Biochemist: The target is an LprI family lysozyme inhibitor from Escherichia coli: MQYKAEKLSAIVDKERALYLKKAKDRMRELYKDPEYQRMHEISEKEVIKKIDISDNAFKKYRKNQCDAAYNYWDGHYKIFKYHECYIRITQNRTHEIWNDFLTYPDSTPPILPEPQFRPMPD

The starting nanobody, numbered sequentially along its chain, is: EVQLVESGGGLVQPGGSLRLSCAASGYTSSIFAMGWYRQAPGKGREFVAAINSGGSTNYADSVKGRFTISRDNSKNTVYLQMNSLRAEDTAVYYCAAKFLNRLFRDYWGQGTQVTVSS

The two are predicted to dock like this:
Amino acid sequence: MQYKAEKLSAIVDKERALYLKKAKDRMRELYKDPEYQRMHEISEKEVIKKIDISDNAFKKYRKNQCDAAYNYWDGHYKIFKYHECYIRITQNRTHEIWNDFLTYPDSTPPILPEPQFRPMPD
Amino acid sequence: EVQLVESGGGLVQPGGSLRLSCAASGYTSSIFAMGWYRQAPGKGREFVAAINSGGSTNYADSVKGRFTISRDNSKNTVYLQMNSLRAEDTAVYYCAAKFLNRLFRDYWGQGTQVTVSS
């Protein structure tokens, strides 16, 4: 159980990192259009910086929230509940990144598939 | 510049099938997705189906289970297999291409007529 939960935590964090990278790449692609650059208040570099700041804030949030969840529980459940917290909020974050940066405003299929939520292993 | 040429339209009886093709030529390397829209007389253009470079698809609810979009290995041609055709599928079908570096810009073909009638 704990070994499988640790592996899933690594998988969902790797998925978050992939979607974040693609989000930044997507923003770089949009800024290749001079019309897009002219119509937007902040530069490509500033957008990328804001995305990186947001990801760093998420990782701090995740650490603190899941450390607190660990300490709420007793005994054998501590590690399991840490990973349940970690896996849940990391997958929610990946979906936020997808929704905000990796879709089109119309019916065009998105840049990456909508993230599918993986349940905790038994 | 991108050019899109549709083919495969025609007259078919209800319940019949047609296969539409759209061939893209010109500056195709920037195309991220291709798809189909349709317009019936007196109505607006409506989305039918799209497929992106990764193979992900999207369908209008009105055609799910009856229409299938696919593409060839070159990614320069897309197909729309239309089965179980109904009178309400009668429309001009337009191929569209969407660029990776655009949110709203599409290229359009000239359209091909599909008529479902007894």
């Amino acid at each position: 159980m704990q070994y499988k939960a640790e592996k899933l935590s690594a998988i969902v964090d790797k998925e978050r990192a992939l979607y974040l990278k693609k989000a930044k790449d997507r923003m770089r692609e949009l800024y290749k259009d001079p019309e897009y650059q002219r119509m937007h208040e902040i530069s490509e570099k500033e957008v990328i910086k804001k995305i990186d700041i947001s990801d760093n804030a998420f990782k701090k949030y995740r650490k603190n929230q899941c450390d607190a969840a660990y300490n709420y529980w007793d005994g054998h459940y501590k590690i399991f509940k840490y990973h349940e917290c970690y896996i849940r909020i990391t997958q929610n974050r990946t979906h936020e990144i997808w929704n905000d940066f990796l879709t089109y405003p119309d019916s065009t299929p998105p840049i990456l598939p909508e993230p599918q939520f993986r349940p905790m292993p038994d | 510049e991108v050019q899109l040429v549709e083919s495969g339209g025609g007259l078919v009886q209800p319940g019949g099938s047609l296969r539409l093709s759209c061939a893209a030529s010109g500056y195709t390397s920037s195309i991220f997705a291709m798809g189909w829209y349709r317009q019936a007389p007196g109505k607006g253009r409506e989305f039918v189906a799209a497929i992106n470079s990764g193979g992900s698809t999207n369908y209008a609810d009105s055609v799910k289970g009856r229409f299938t979009i696919s593409r060839d290995n070159s990614k320069n041609t897309v197909y729309l297999q239309m089965n179980s055709l109904r009178a309400e599928d009668t429309a001009v079908y337009y191929c569209a291409a969407k660029f990776l570096n655009r949110l709203f810009r599409d290229y359009w073909g000239q359209g091909t007529q599909v008529t479902v009638s007894s």

Structural biologist: All the structures and binding outcomes here are computed, and none has been checked by experiment.

Biochemist: Does R102G, in the binder's CDR3, leave binding increased, decreased or unchanged?

Structural biologist: Decreased, by prediction. Glycine removes a long, positive side chain and frees the backbone, but neither design docks convincingly, so no contact explains the drop. The starting design remains the running best.

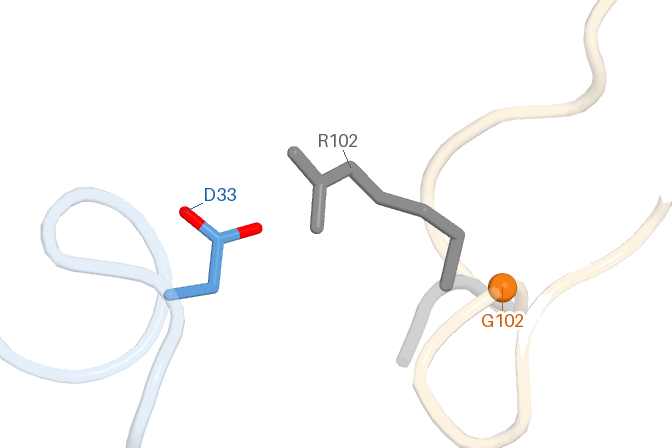
Binder change R102G near target D33, with the old side chain gray, the new one orange and target residues blue. In every panel, a dashed line is a polar contact in that particular model; the text goes by what most predictions agree on, which may be fewer bonds.

Biochemist: What happens when the binder carries N58S in CDR2?

Structural biologist: Predicted binding deteriorates, and the change is dropped. Serine is still polar, though shorter than asparagine. With no reliable placement before or after, the cause stays open.

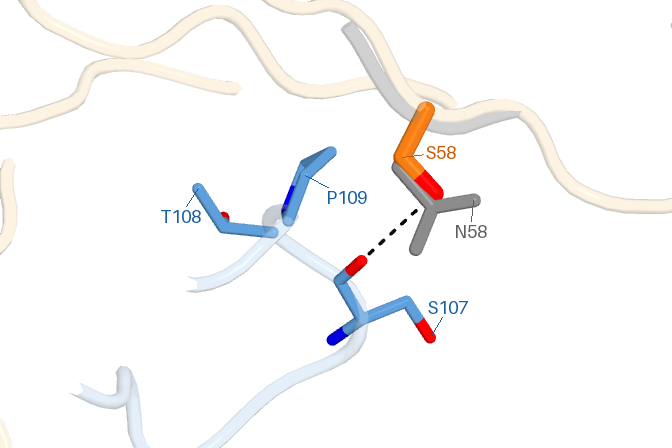
N58S with target S107, T108 and P109, the old binder laid onto the new pose.

Biochemist: Up, down or flat for T57Y in CDR2 together with R102K in CDR3?

Structural biologist: Up, in the prediction, making this mutant the running best. A credible pose now appears. Binder K102 rests against target loop residue D33 and forms a salt bridge with it, while binder Y57 only grazes target P109. Lysine suits an acidic partner, but arginine is positive too, and because the changes come together, neither can take the credit alone.

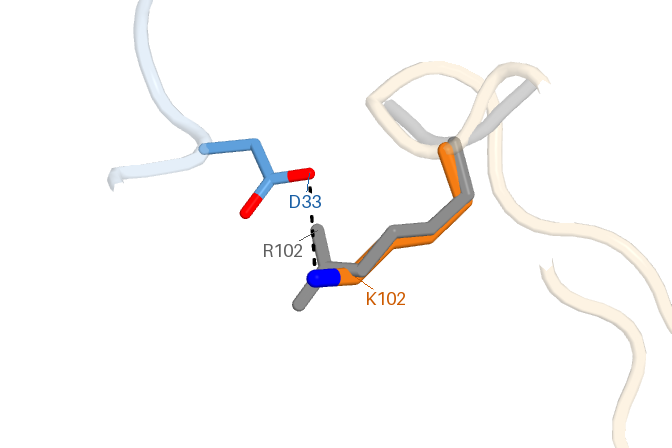
R102K with target D33.

Biochemist: How would you classify the effect of F104Y in the binder's CDR3?

Structural biologist: Predicted binding is increased, so the change joins the running best. Both rings lie against target P105, and aromatic faces generally pair well with proline. The added hydroxyl may suit a partly exposed site, but the contact is the same and does not explain the gain.

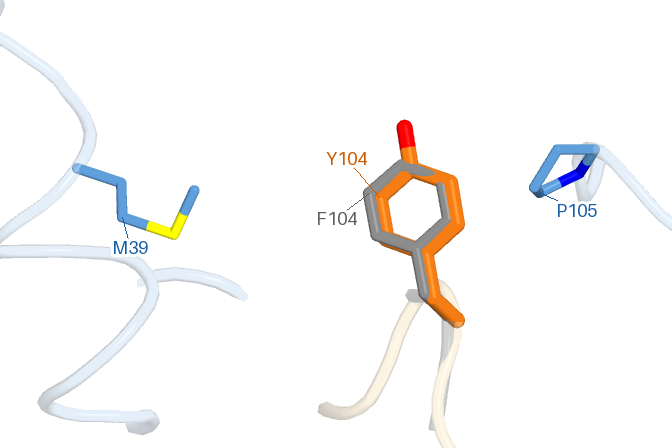
Binder F104Y with target M39 and P105.

Biochemist: What becomes of binding with N52R in CDR2?

Structural biologist: It is expected to deteriorate sharply. Binder N52 sits against target P109 and hydrogen-bonds to the backbone of target P110. With arginine, the nanobody has no dependable pose. I infer that a short amide fits this spot, whereas a much longer, charged side chain cannot reproduce its geometry.

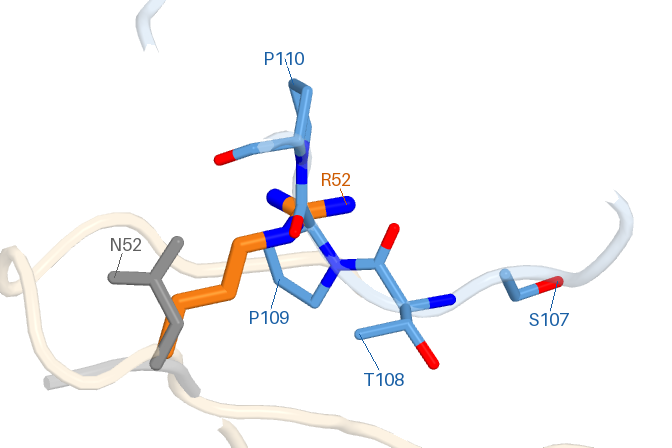
N52R laid onto the earlier design's pose, with target S107, T108, P109 and P110.

Biochemist: Which way does N58Y move binding?

Structural biologist: Far down, in the model. In the running best, binder N58 hydrogen-bonds to the backbone of target S107, and the tyrosine mutant no longer docks convincingly. Tyrosine can form hydrogen bonds too, but its hydroxyl sits beyond a bulky ring, probably too far out to substitute.

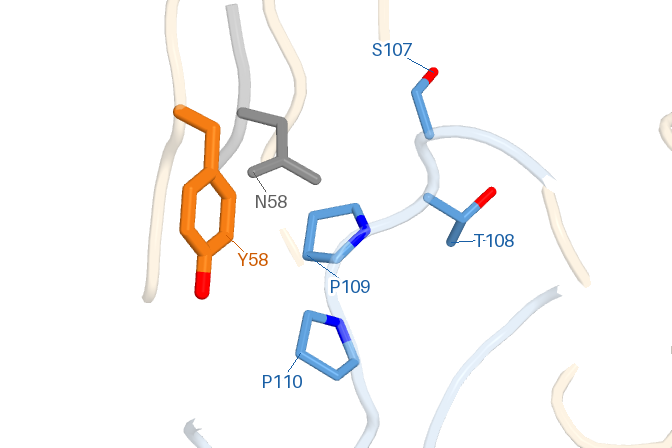
N58Y with target S107, T108, P109 and P110.

Biochemist: Is binding increased, decreased or unchanged by N58R plus K102R?

Structural biologist: Greatly decreased, by prediction, so neither is kept. The changes replace the asparagine bonded to target S107 and the lysine paired with target D33, and no trustworthy pose remains. Arginine could in principle preserve the salt bridge. The other substitutions at binder position 58 make me suspect N58R, but this mutant cannot separate the two.

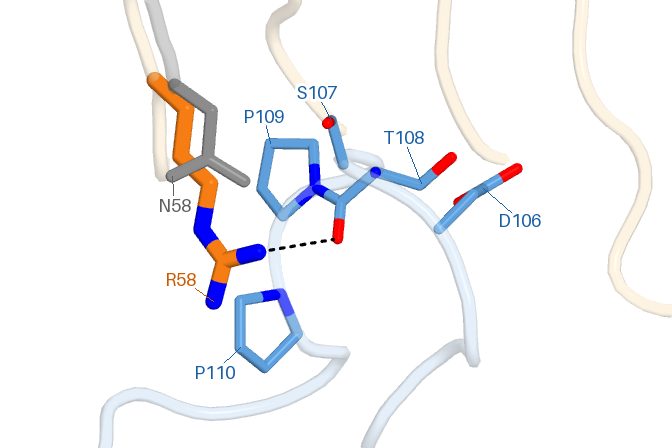
N58R with target D106, S107, T108, P109 and P110.

Biochemist: What happens when CDR2 carries S56L?

Structural biologist: Modelled binding improves, and this becomes the running best. Serine only brushes target P109, whereas leucine settles against target P110, L112 and P113. Binder N58 also gains packing against target P109. This stretch of target loop is rich in nonpolar side chains, so leucine plausibly buries surface that a small, polar serine leaves uncovered.

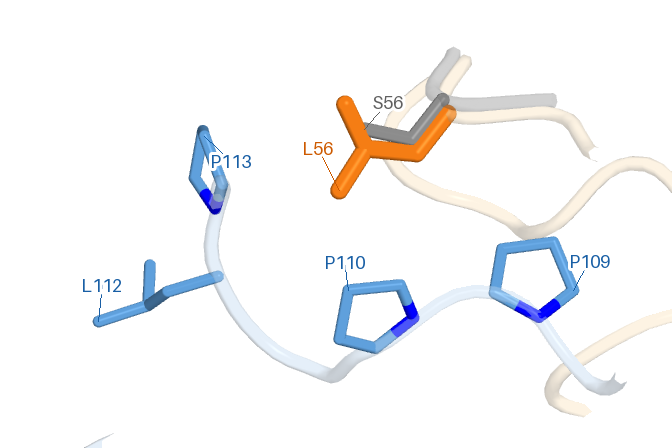
S56L with target P109, P110, L112 and P113.

Biochemist: Up, down or flat for R105D in CDR3?

Structural biologist: Flat, as computed, and the running best keeps arginine. Binder R105 forms a salt bridge with E35 on a target helix, while aspartate makes no lasting contact. Since even reversing the charge is tolerated, that bridge seems to contribute little, perhaps because water competes for both partners.

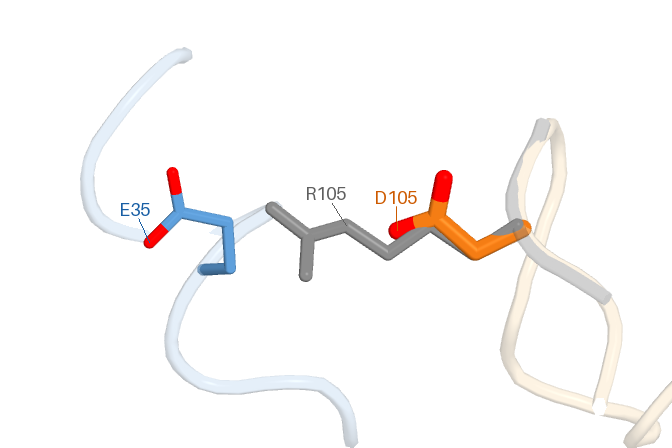
R105D with target E35.

Biochemist: How do you classify Y57V in CDR2 combined with L103I in CDR3?

Structural biologist: Predicted binding is essentially unchanged, and neither is adopted. Valine, like tyrosine, only skims target P109. Isoleucine keeps leucine's packing against target L30 and P105 but loses target Y104, and binder K102 stops packing against target D33. Either those losses are cheap or the two changes offset each other.

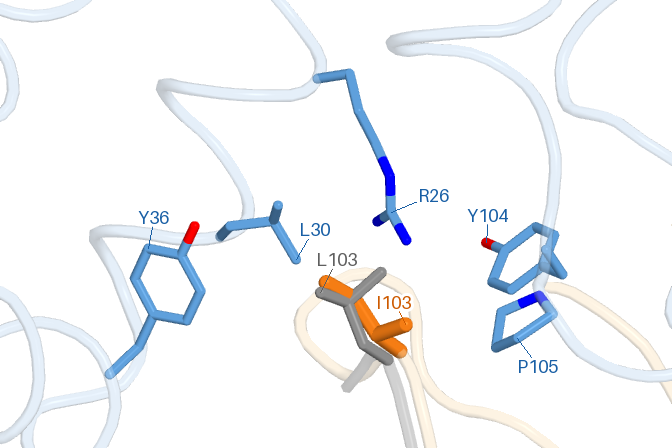
L103I with target R26, L30, Y36, Y104 and P105.

Biochemist: What does L56W do to binding?

Structural biologist: It is predicted to deteriorate, so leucine stays. Where leucine spans target P110, L112 and P113, tryptophan retains only P113. The broad, rigid ring apparently cannot follow this surface as closely, so a larger hydrophobic side chain ends up with less packing.

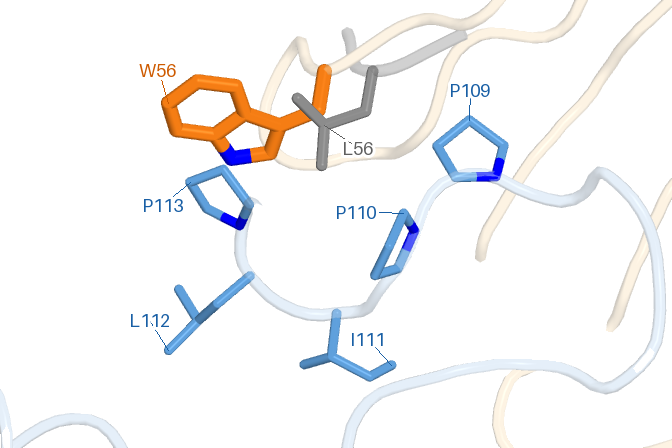
L56W with target P109, P110, I111, L112 and P113.

Biochemist: Does F32R, in CDR1, send binding up, down or neither?

Structural biologist: Down, by a large predicted margin. Binder F32 nestles against target Y104, T108 and I111, while arginine makes only glancing contact with that tyrosine. The likely cost is trading a well-fitted ring for a charged group in a largely nonpolar patch.

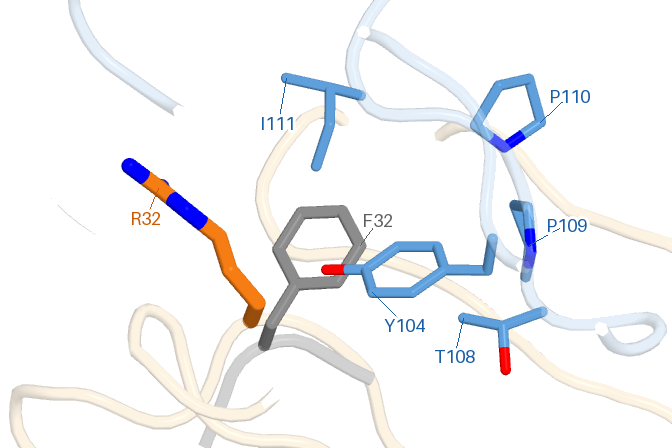
F32R with target Y104, T108, P109, P110 and I111.

Biochemist: Increased, decreased or unchanged with A33W in CDR1 and I51V in CDR2?

Structural biologist: Strongly decreased, in the prediction. Binder A33 and I51 only lightly touch target T108 and P109, respectively, yet the mutant has no reliable placement. Tryptophan may not fit where alanine sits, or valine may alter the support beneath CDR2. Neither change appears alone, so the blame is unresolved.

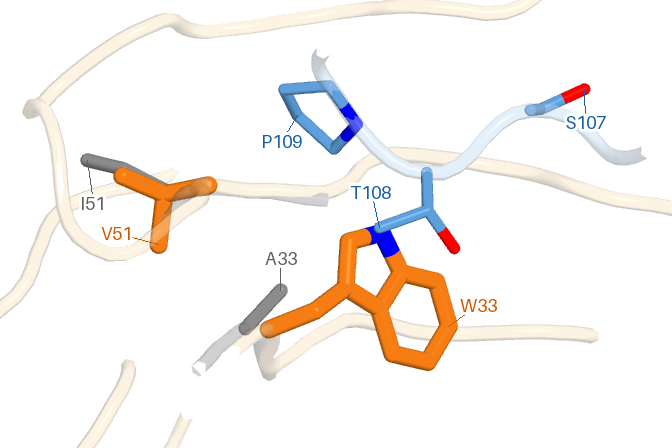
A33W and I51V laid onto the earlier design's pose, with target S107, T108 and P109.

Biochemist: What happens when the binder carries L56I?

Structural biologist: Binding is expected to stay level, and the running best keeps leucine. Isoleucine covers the same target P110, L112 and P113 and adds P109, with no evident benefit. Taken with serine and tryptophan, this suggests that the site prefers a medium-sized aliphatic side chain, however it branches.

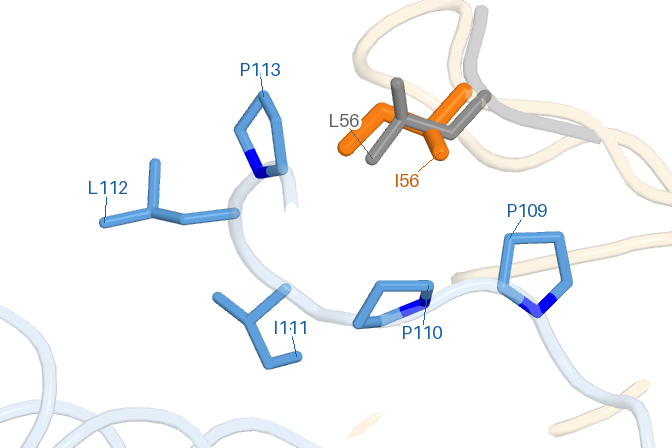
L56I with target P109, P110, I111, L112 and P113.

Biochemist: Up, down or flat for Y57F together with K98I in CDR3?

Structural biologist: Steeply down, as modelled. Binder K98 lies along target Y104 and T108 and forms a salt bridge with target D106. Isoleucine keeps only the T108 contact. Binder F32 also loses its packing against target T108, as does binder N58 against target P109. Binder residue 57 merely grazes P109 with either ring, so losing lysine's reach and charge is the likelier cause, although the pair leaves that unproven.

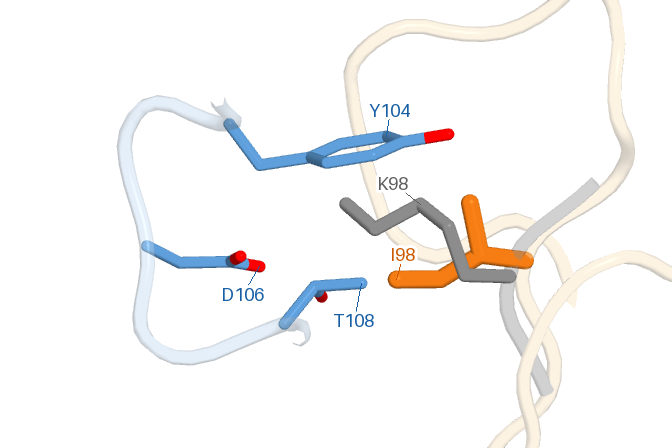
K98I with target Y104, D106 and T108.

Biochemist: How would you classify L100G in CDR3?

Structural biologist: Computed binding is greatly decreased. Binder L100 leans on target helix residue E29, and its backbone hydrogen-bonds to target Y104. Glycine's backbone bonds to target R26 instead. Packing also disappears between binder F32 and target T108, and between binder Y104 and target P105. Removing the side chain and loosening the backbone probably lets CDR3 shift, disturbing contacts beyond the changed position.

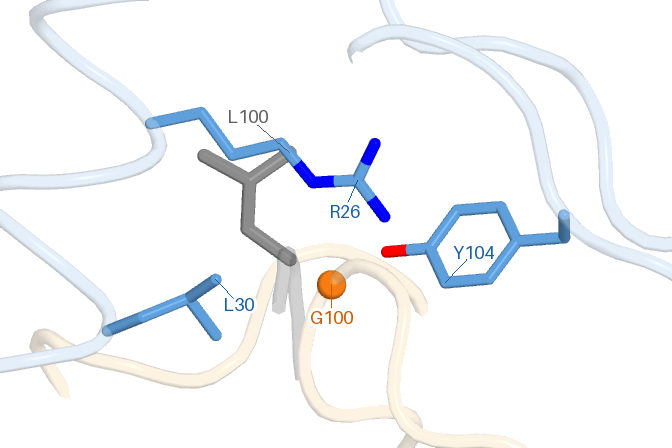
L100G with target R26, L30 and Y104, the old binder laid onto the new pose.

Biochemist: What becomes of binding with F32I?

Structural biologist: It deteriorates severely in the prediction. Phenylalanine's packing against target Y104, T108 and I111 dwindles to faint contact with Y104 and I111. Isoleucine is nonpolar, so charge alone cannot account for both results at this position. The ring's size and flat shape seem to matter.

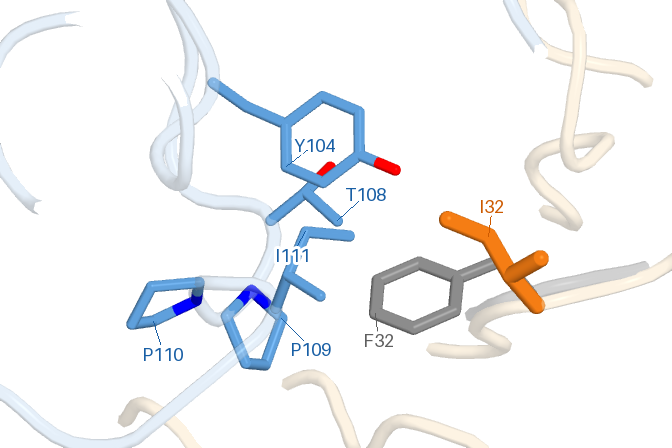
F32I with target Y104, T108, P109, P110 and I111.

Biochemist: Which design comes out best overall?

Structural biologist: The one carrying S56L, T57Y, R102K and F104Y. Its predicted binding is far better than the starting design's, though confidence in the interface is only moderate. Its sequence is: EVQLVESGGGLVQPGGSLRLSCAASGYTSSIFAMGWYRQAPGKGREFVAAINSGGLYNYADSVKGRFTISRDNSKNTVYLQMNSLRAEDTAVYYCAAKFLNKLYRDYWGQGTQVTVSS

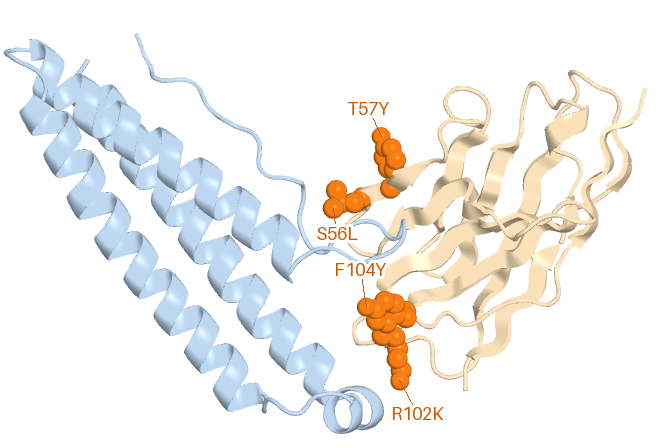
The whole final complex, with the target pale blue, the binder pale orange and side chains that differ from the start as orange spheres.

Biochemist: So what does this target want from a binder?

Structural biologist: The predictions favor a close fit along the target loop from Y104 to P113. On the binder, that means an aromatic ring at 32, leucine or isoleucine at 56, and short asparagines at 52 and 58 to hydrogen-bond with the loop's backbone. Lysine at 98 appears valuable for reaching target D106, although the binder's own D106 sits near that same negative charge. Binder F47 and A50 also pack against target S107 and P109, respectively, but their importance is untested.

The rest of CDR3 links that loop to the target's helical region. There the models favor leucine at binder position 100 and tyrosine at 104, and accept leucine or isoleucine at 103. Binder K102 pairs with target D33, though its benefit appears only alongside T57Y. The salt bridge from binder R105 looks dispensable.

The predictions argue against long or bulky replacements for those asparagines, serine at 58, serine or tryptophan at 56, arginine or isoleucine at 32, glycine at 100 or 102, and the pairs A33W with I51V and Y57F with K98I.